Student: The target is a bacterial protein, a putative pterin-4-alpha-carbinolamine dehydratase, and the binder is a nanobody.

Target: MTTADELRARHCTPQTQALPEARVAALLALLDGWQREGKAIVRTFSFPYYAATLGFVNRIAPMIHEQDHHPELTVTYNRCTVRYWTHSVDGGQGGLSENDFICAARIDALYREAL

Starting nanobody: QVQLVESGGGLVQAGGSLRLSCTASGYDSNFGIMAWYRQAPGKERELVAAITFKGIAAYADSVKGRFTISRDNTKNTVSLQMDSLKPEDTAVYYCNANTGEDIGSAGEEFWGQGTQVTVSS

The two are predicted to dock like this:
Amino acid sequence: MTTADELRARHCTPQTQALPEARVAALLALLDGWQREGKAIVRTFSFPYYAATLGFVNRIAPMIHEQDHHPELTVTYNRCTVRYWTHSVDGGQGGLSENDFICAARIDALYREAL
Amino acid sequence: QVQLVESGGGLVQAGGSLRLSCTASGYDSNFGIMAWYRQAPGKERELVAAITFKGIAAYADSVKGRFTISRDNTKNTVSLQMDSLKPEDTAVYYCNANTGEDIGSAGEEFWGQGTQVTVSS
């Protein structure tokens, strides 16, 4: 079975075709805490205070840079919301690609390691 | 030529059950994922349930706990057991299959003709 560990081990590559809805649903079933929101997947991570919240942003930043696939981040005192989608798929209309799920799985692992 | 043929639709009273079946022909391998979608009059088609070749299932929130998707890889058949049916489950149900072998692969997508499910109160 494909697992979150197998997803996490993959690397982002250029994508031109959005995943079918059935595939998105199956990938979301593998990831705990991520939800579909329009053309994106979203998870909010909670922390006890601002320094911990910024620490999480700093912890995930190298992975984001290495994968060259960038989320939208919303940072508050005690929360970081990570929103992923892929601009380039479906002729620029955007949607979800494998890259979004690879990066979601990697962020989940980085979060677990910091605990 | 890939063909997906649905069966098992019909009229049922609220609280009742139906089992949909879909058999794929014209494809010499297994589909990476098979799914059921539905479309009610005047609404957009929506995913109901999906199941990968390896058995990972996903469900729409509106059907969790009531519907069960399963597949028989030796027959290229996907089934949807629908229990505790509600009038809002009334729709045309479409079988869907995709050739992608990897969970992240887009692959090639195929659709059935649809089967009507009507749940009366």

Where is the site?

Tutor: Mainly on the target's helix around Ala22 and Arg23. Numbering runs sequentially along each chain, not by an antibody scheme. All structures and binding effects here are computed, not measured.

Student: The binder's Ile33, in CDR1, rests against target Ala22 and Arg23. Could Ile33Thr cost it some grip?

Tutor: Yes, the predicted grip loosens, and no reliable pose emerges. Smaller, polar threonine probably covers that spot poorly.

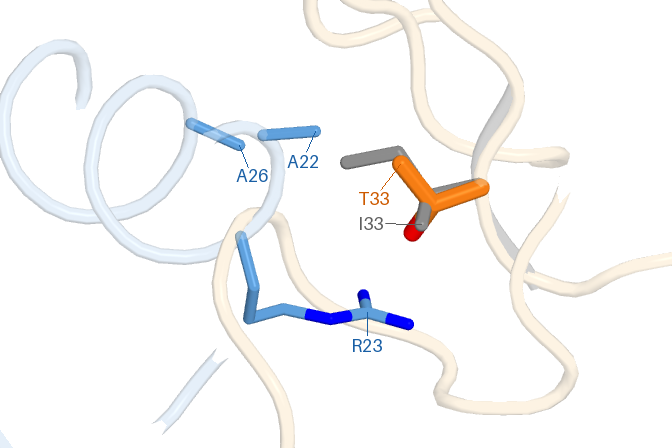
Ile33Thr overlaid on the earlier pose near Ala22 and Arg23, with the old side chain gray, the new orange and target residues blue. Throughout, dashed lines are the polar contacts of just the one model drawn; some don't hold up in repeat predictions, and the text doesn't count them.

Student: In CDR3, Ala106 touches target Gln17. Where does Ala106Tyr stand against the baseline?

Tutor: About level, by prediction. Tyrosine also meets Gln17, apparently gaining little from its ring.

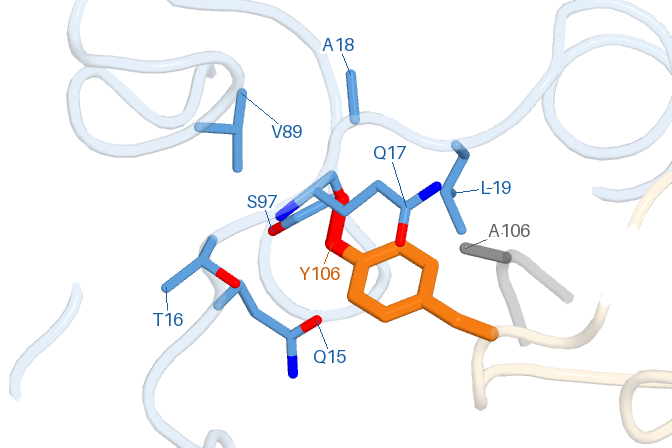
Ala106Tyr with target Gln17 and its neighbors.

Student: CDR3's Asp102 forms a salt bridge with target Arg10 and a backbone hydrogen bond to Arg23. Does Asp102Tyr gain or lose affinity?

Tutor: It loses predicted affinity, with no dependable pose. The charge goes, and the rigid ring may not fit.

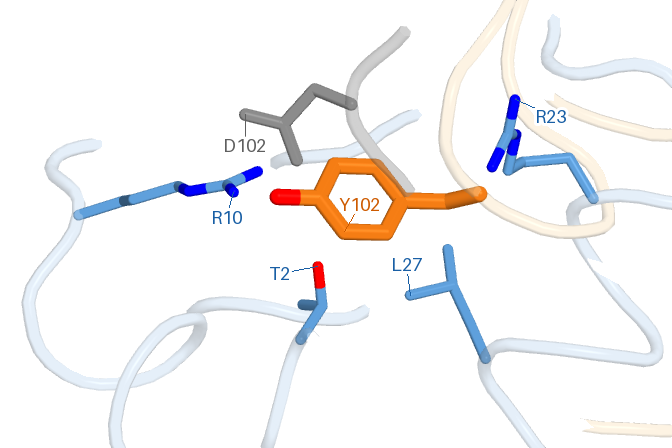
Asp102Tyr overlaid on the earlier pose, near target Arg10 and Arg23.

Student: Neighboring Ile103 leans on target Leu27. With Ile103Arg, does the binder hold on differently?

Tutor: Yes, its modelled hold weakens and its placement is uncertain. A positive charge probably suits neither greasy Leu27 nor the target's nearby arginines.

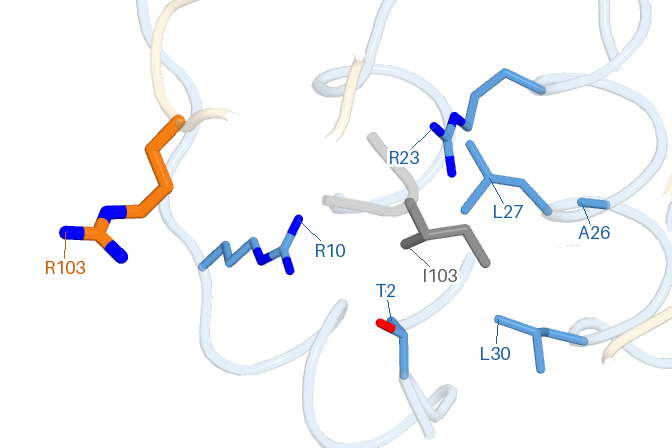
Ile103Arg overlaid on the earlier pose, near target Arg10, Arg23 and Leu27.

Student: CDR2's Thr52 grazes target Ala26. Could Thr52Glu loosen the grip?

Tutor: No, the predicted grip tightens greatly, making this the baseline. Glutamate only brushes the target's Thr2, Arg23 and Ala26. Attraction to Arg23 may help, but such light contacts don't explain the size of the gain.

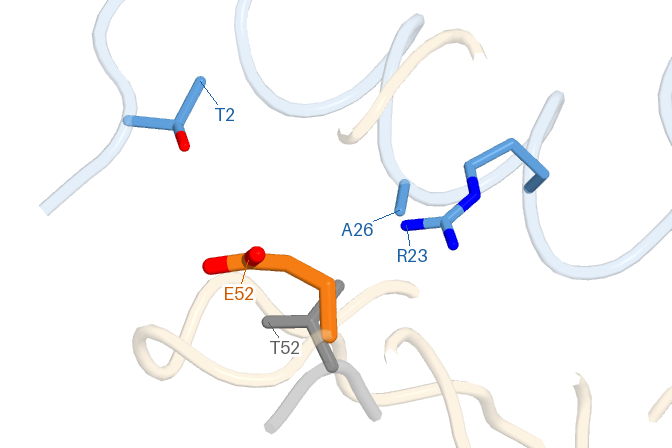
Thr52Glu with target Thr2, Arg23 and Ala26.

Student: CDR3's Gly107 skims target Gln17. Where does Gly107Asn stand?

Tutor: Roughly level in the model, so the baseline stays. Asparagine brushes target Pro20, and binder Ile103 reaches Glu98. That may offset losing the salt bridge to Arg10 and the packing on Gln17.

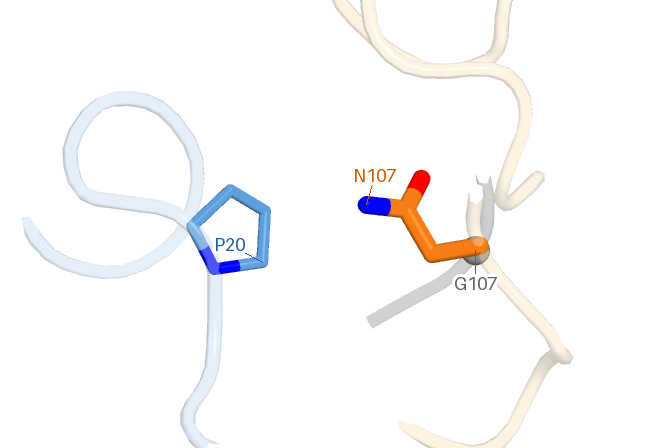
Gly107Asn beside target Pro20.

Student: CDR2's Ala57 grazes target Ala29, Gly100's backbone bonds to target Arg23, and Asp102 engages Arg10 and Arg23. What do Ala57Ser, Gly100Tyr and Asp102Asn together do to affinity?

Tutor: Predicted affinity falls. Ser57 still grazes Ala29, Tyr100 lies against Arg23, and binder Glu52 settles on Ala26. But Asn102 has no lasting partner, and CDR3 releases target Leu27 and Gln17. The loop seems less anchored, though no single change can be blamed.

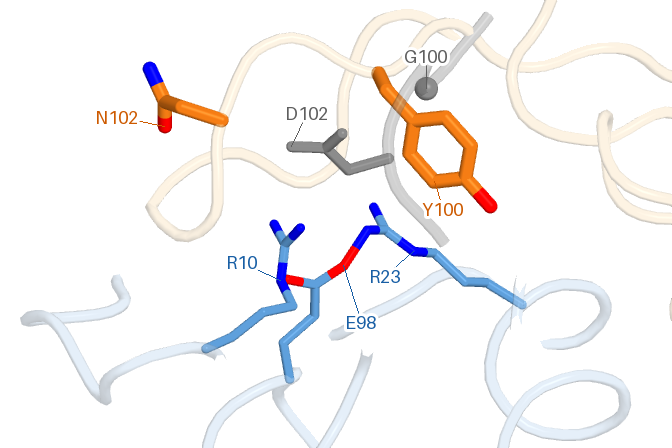
Gly100Tyr and Asp102Asn with target Arg10, Arg23 and Glu98.

Student: CDR3's Ser105 lightly touches target Leu19, Pro20 and Arg23. Does Ser105Trp alter the hold?

Tutor: Yes, the computed hold slips. Tryptophan merely skims target Glu98, suggesting it is too large for serine's place.

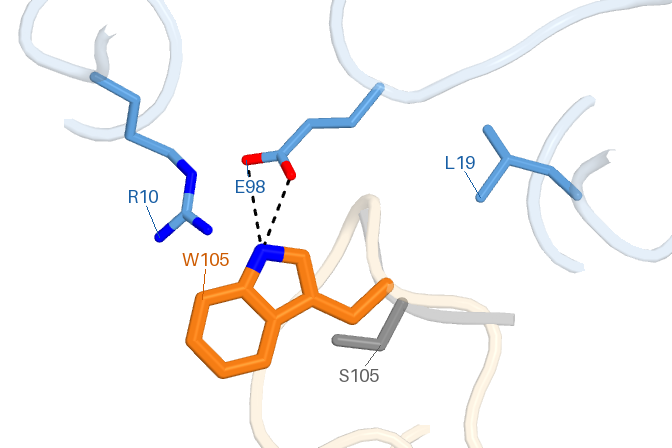
Ser105Trp with target Arg10, Leu19 and Glu98.

Student: Back to Ala106, against target Gln17. Could Ala106Phe cost some grip?

Tutor: Yes, a great deal, by prediction. Yet phenylalanine contacts the target's Gln17, Ala18 and Leu19. Tyrosine is neutral in the starting design, so bulk alone is no explanation, and the contacts offer none.

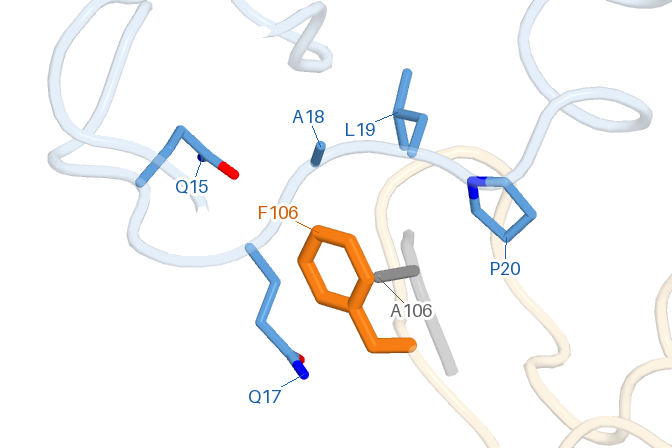
Ala106Phe with target Gln17, Ala18 and Leu19.

Student: Asp102 still pairs with target Arg10 and bonds to Arg23. Where does Asp102Met stand?

Tutor: Ahead in the predictions, and it becomes the baseline. Methionine nestles against target Thr3, Ala26, Leu27 and Leu30. The binder's Ile103 moves from Leu27 to Glu6, and its Ile56 leaves Leu30. The backbones of Glu101 and Gly104 now bond to Arg23, replacing Gly100. A flexible, nonpolar chain probably fits this patch as tyrosine cannot, outweighing the lost salt bridge.

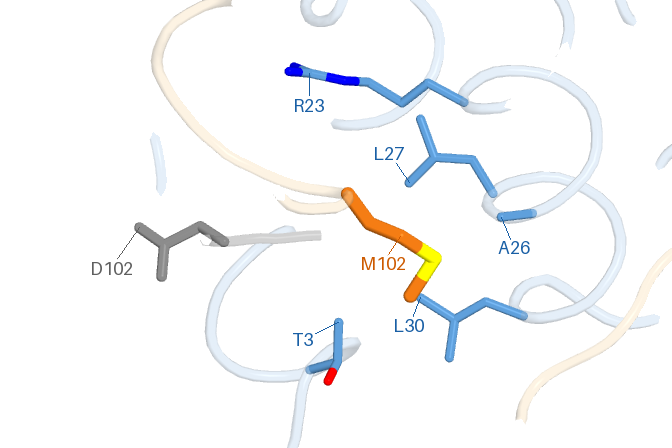
Asp102Met, with the old binder overlaid on the new pose, near target Thr3, Ala26, Leu27 and Leu30.

Student: Glu101 now meets target Arg23 through its backbone. Does Glu101Arg gain or lose affinity?

Tutor: It loses predicted affinity. That bond survives and binder Asn98 adds one to Arg23, but Gly104's disappears. The charge reversal may unsettle the loop.

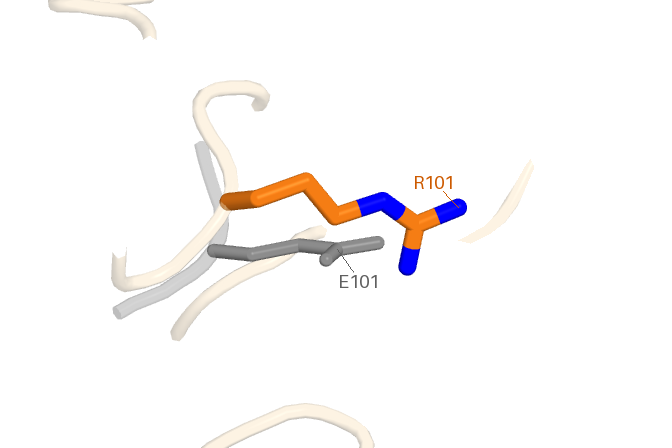
Glu101Arg, with no target residue close enough to draw.

Student: Gly107 now grazes target Arg23. Does Gly107Arg change the hold?

Tutor: Yes, the modelled hold weakens sharply. Arginine forms a salt bridge with target Glu98, which binder Ile103 also reaches, but presses against the like-charged Arg23. The binder's Gly104 and Ser105 lose their backbone bonds to Arg23. Since neutral asparagine is tolerated in an earlier baseline, repulsion is a plausible cause.

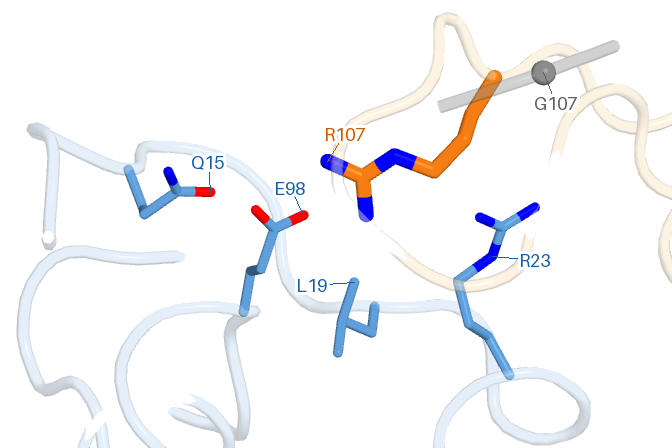
Gly107Arg with target Arg23 and Glu98.

Student: Gly104's backbone bonds to target Arg23 and Glu98. Could Gly104Leu cost some grip?

Tutor: Yes, the predicted grip loosens severely, leaving no trustworthy pose. This close approach probably needs glycine's small size or backbone freedom.

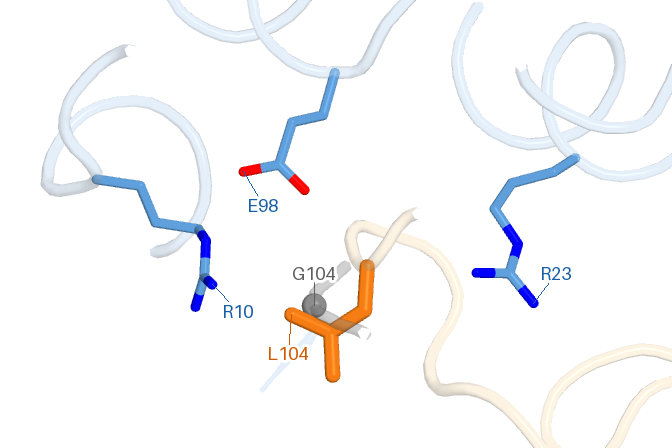
Gly104Leu with target Arg10, Arg23 and Glu98.

Student: CDR1's Asp28 has no stable contact, Glu101's backbone bonds to target Arg23, and Ile103 lies against target Thr3, Glu6, Leu7 and Arg10. Where does the mutant combining Asp28Thr, Glu101Arg and Ile103Val stand?

Tutor: Ahead, as computed, so all three carry forward. Thr28 stays clear of the target, Arg101 keeps the bond, and Val103 retains all but Thr3. Binder Ile33 leaves Ala22. Glu101Arg alone is unfavorable, so one or both companions presumably compensate, but the contacts don't show how.

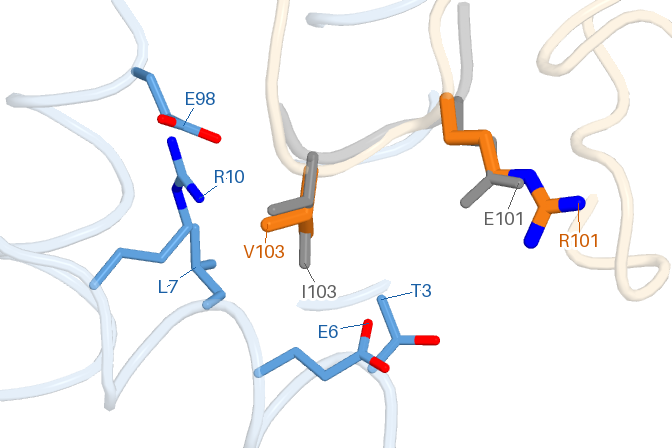
Ile103Val and Glu101Arg with target Glu6, Leu7 and Arg10.

Student: CDR3's Asn98 skims target Pro20 and Arg23. What does Asn98Lys do to affinity?

Tutor: Predicted affinity drops steeply, with no settled pose. A long, positive side chain may crowd and repel Arg23.

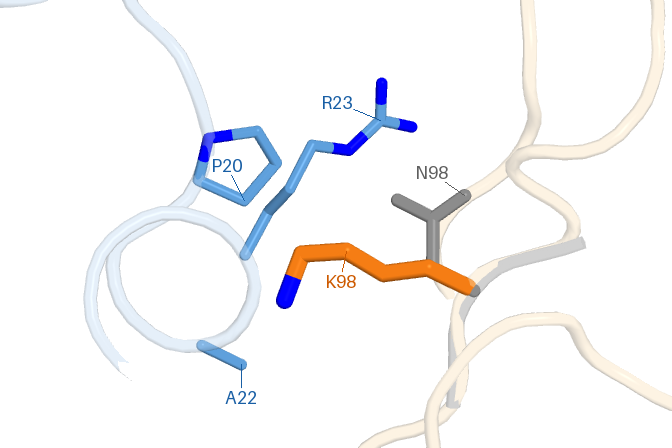
Asn98Lys overlaid on the earlier pose, near target Pro20, Ala22 and Arg23.

Student: CDR1's Ala35 grazes target Ala22, CDR2's Lys54 brushes target Met1 and Thr3, and Gly104 bonds to Arg23 and Glu98. Do Ala35Ile, Lys54Tyr and Gly104Trp together alter the hold?

Tutor: Yes, the modelled hold is far weaker and the pose unresolved. Given the leucine result, Trp104 is a suspect, but this mutant cannot separate the three.

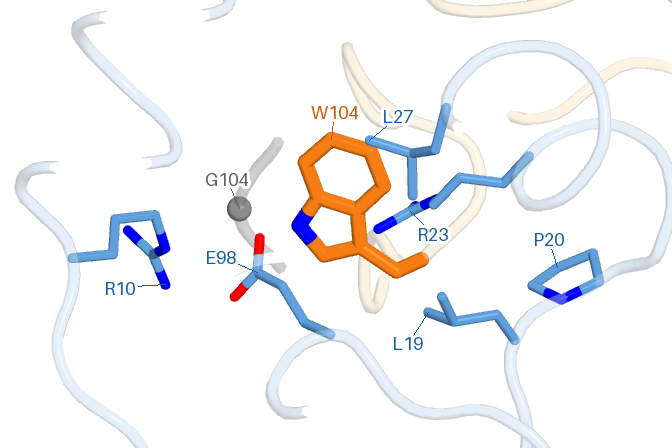
Gly104Trp overlaid on the earlier pose, near target Arg23 and Glu98.

Student: Which design comes out best?

Tutor: The one carrying Asp28Thr, Thr52Glu, Glu101Arg, Asp102Met and Ile103Val. It is predicted to bind far better than the start, with a confidently modelled interface.

Final nanobody: QVQLVESGGGLVQAGGSLRLSCTASGYTSNFGIMAWYRQAPGKERELVAAIEFKGIAAYADSVKGRFTISRDNTKNTVSLQMDSLKPEDTAVYYCNANTGRMVGSAGEEFWGQGTQVTVSS

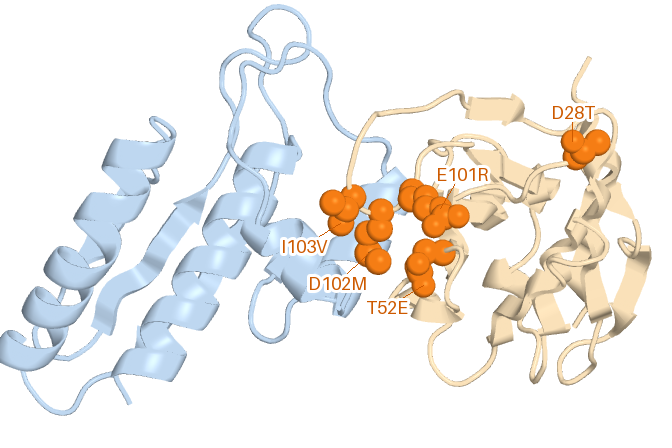
The final complex, target pale blue and binder pale orange, with side chains that differ from the start as orange spheres.

Student: So what does this target want from a binder?

Tutor: The predictions favor surrounding the target's Arg23 with backbone hydrogen bonds, here from binder residues 101, 104, 105 and 106, with Ile33 alongside. They favor glycine at 104, small serine at 105 and glutamate at 52. Flexible, nonpolar Met102 covers the target's Leu27 patch, while a compact hydrophobic residue at 103 meets Glu6, Leu7 and Arg10.

The binder's Tyr37, Leu47, Ala50 and Ala58, never varied here, cradle the target's Glu21, Ala22 and Ala25, with Tyr37 hydrogen bonding to Ala22's backbone.

The predictions disfavor new positive charges near Arg23, as at binder positions 98, 103 and 107, and accept Arg101 only with its companion changes. They also disfavor threonine at 33 and bulk at 104 or 105, and none of the aromatic rings tried in CDR3 yields an improved design.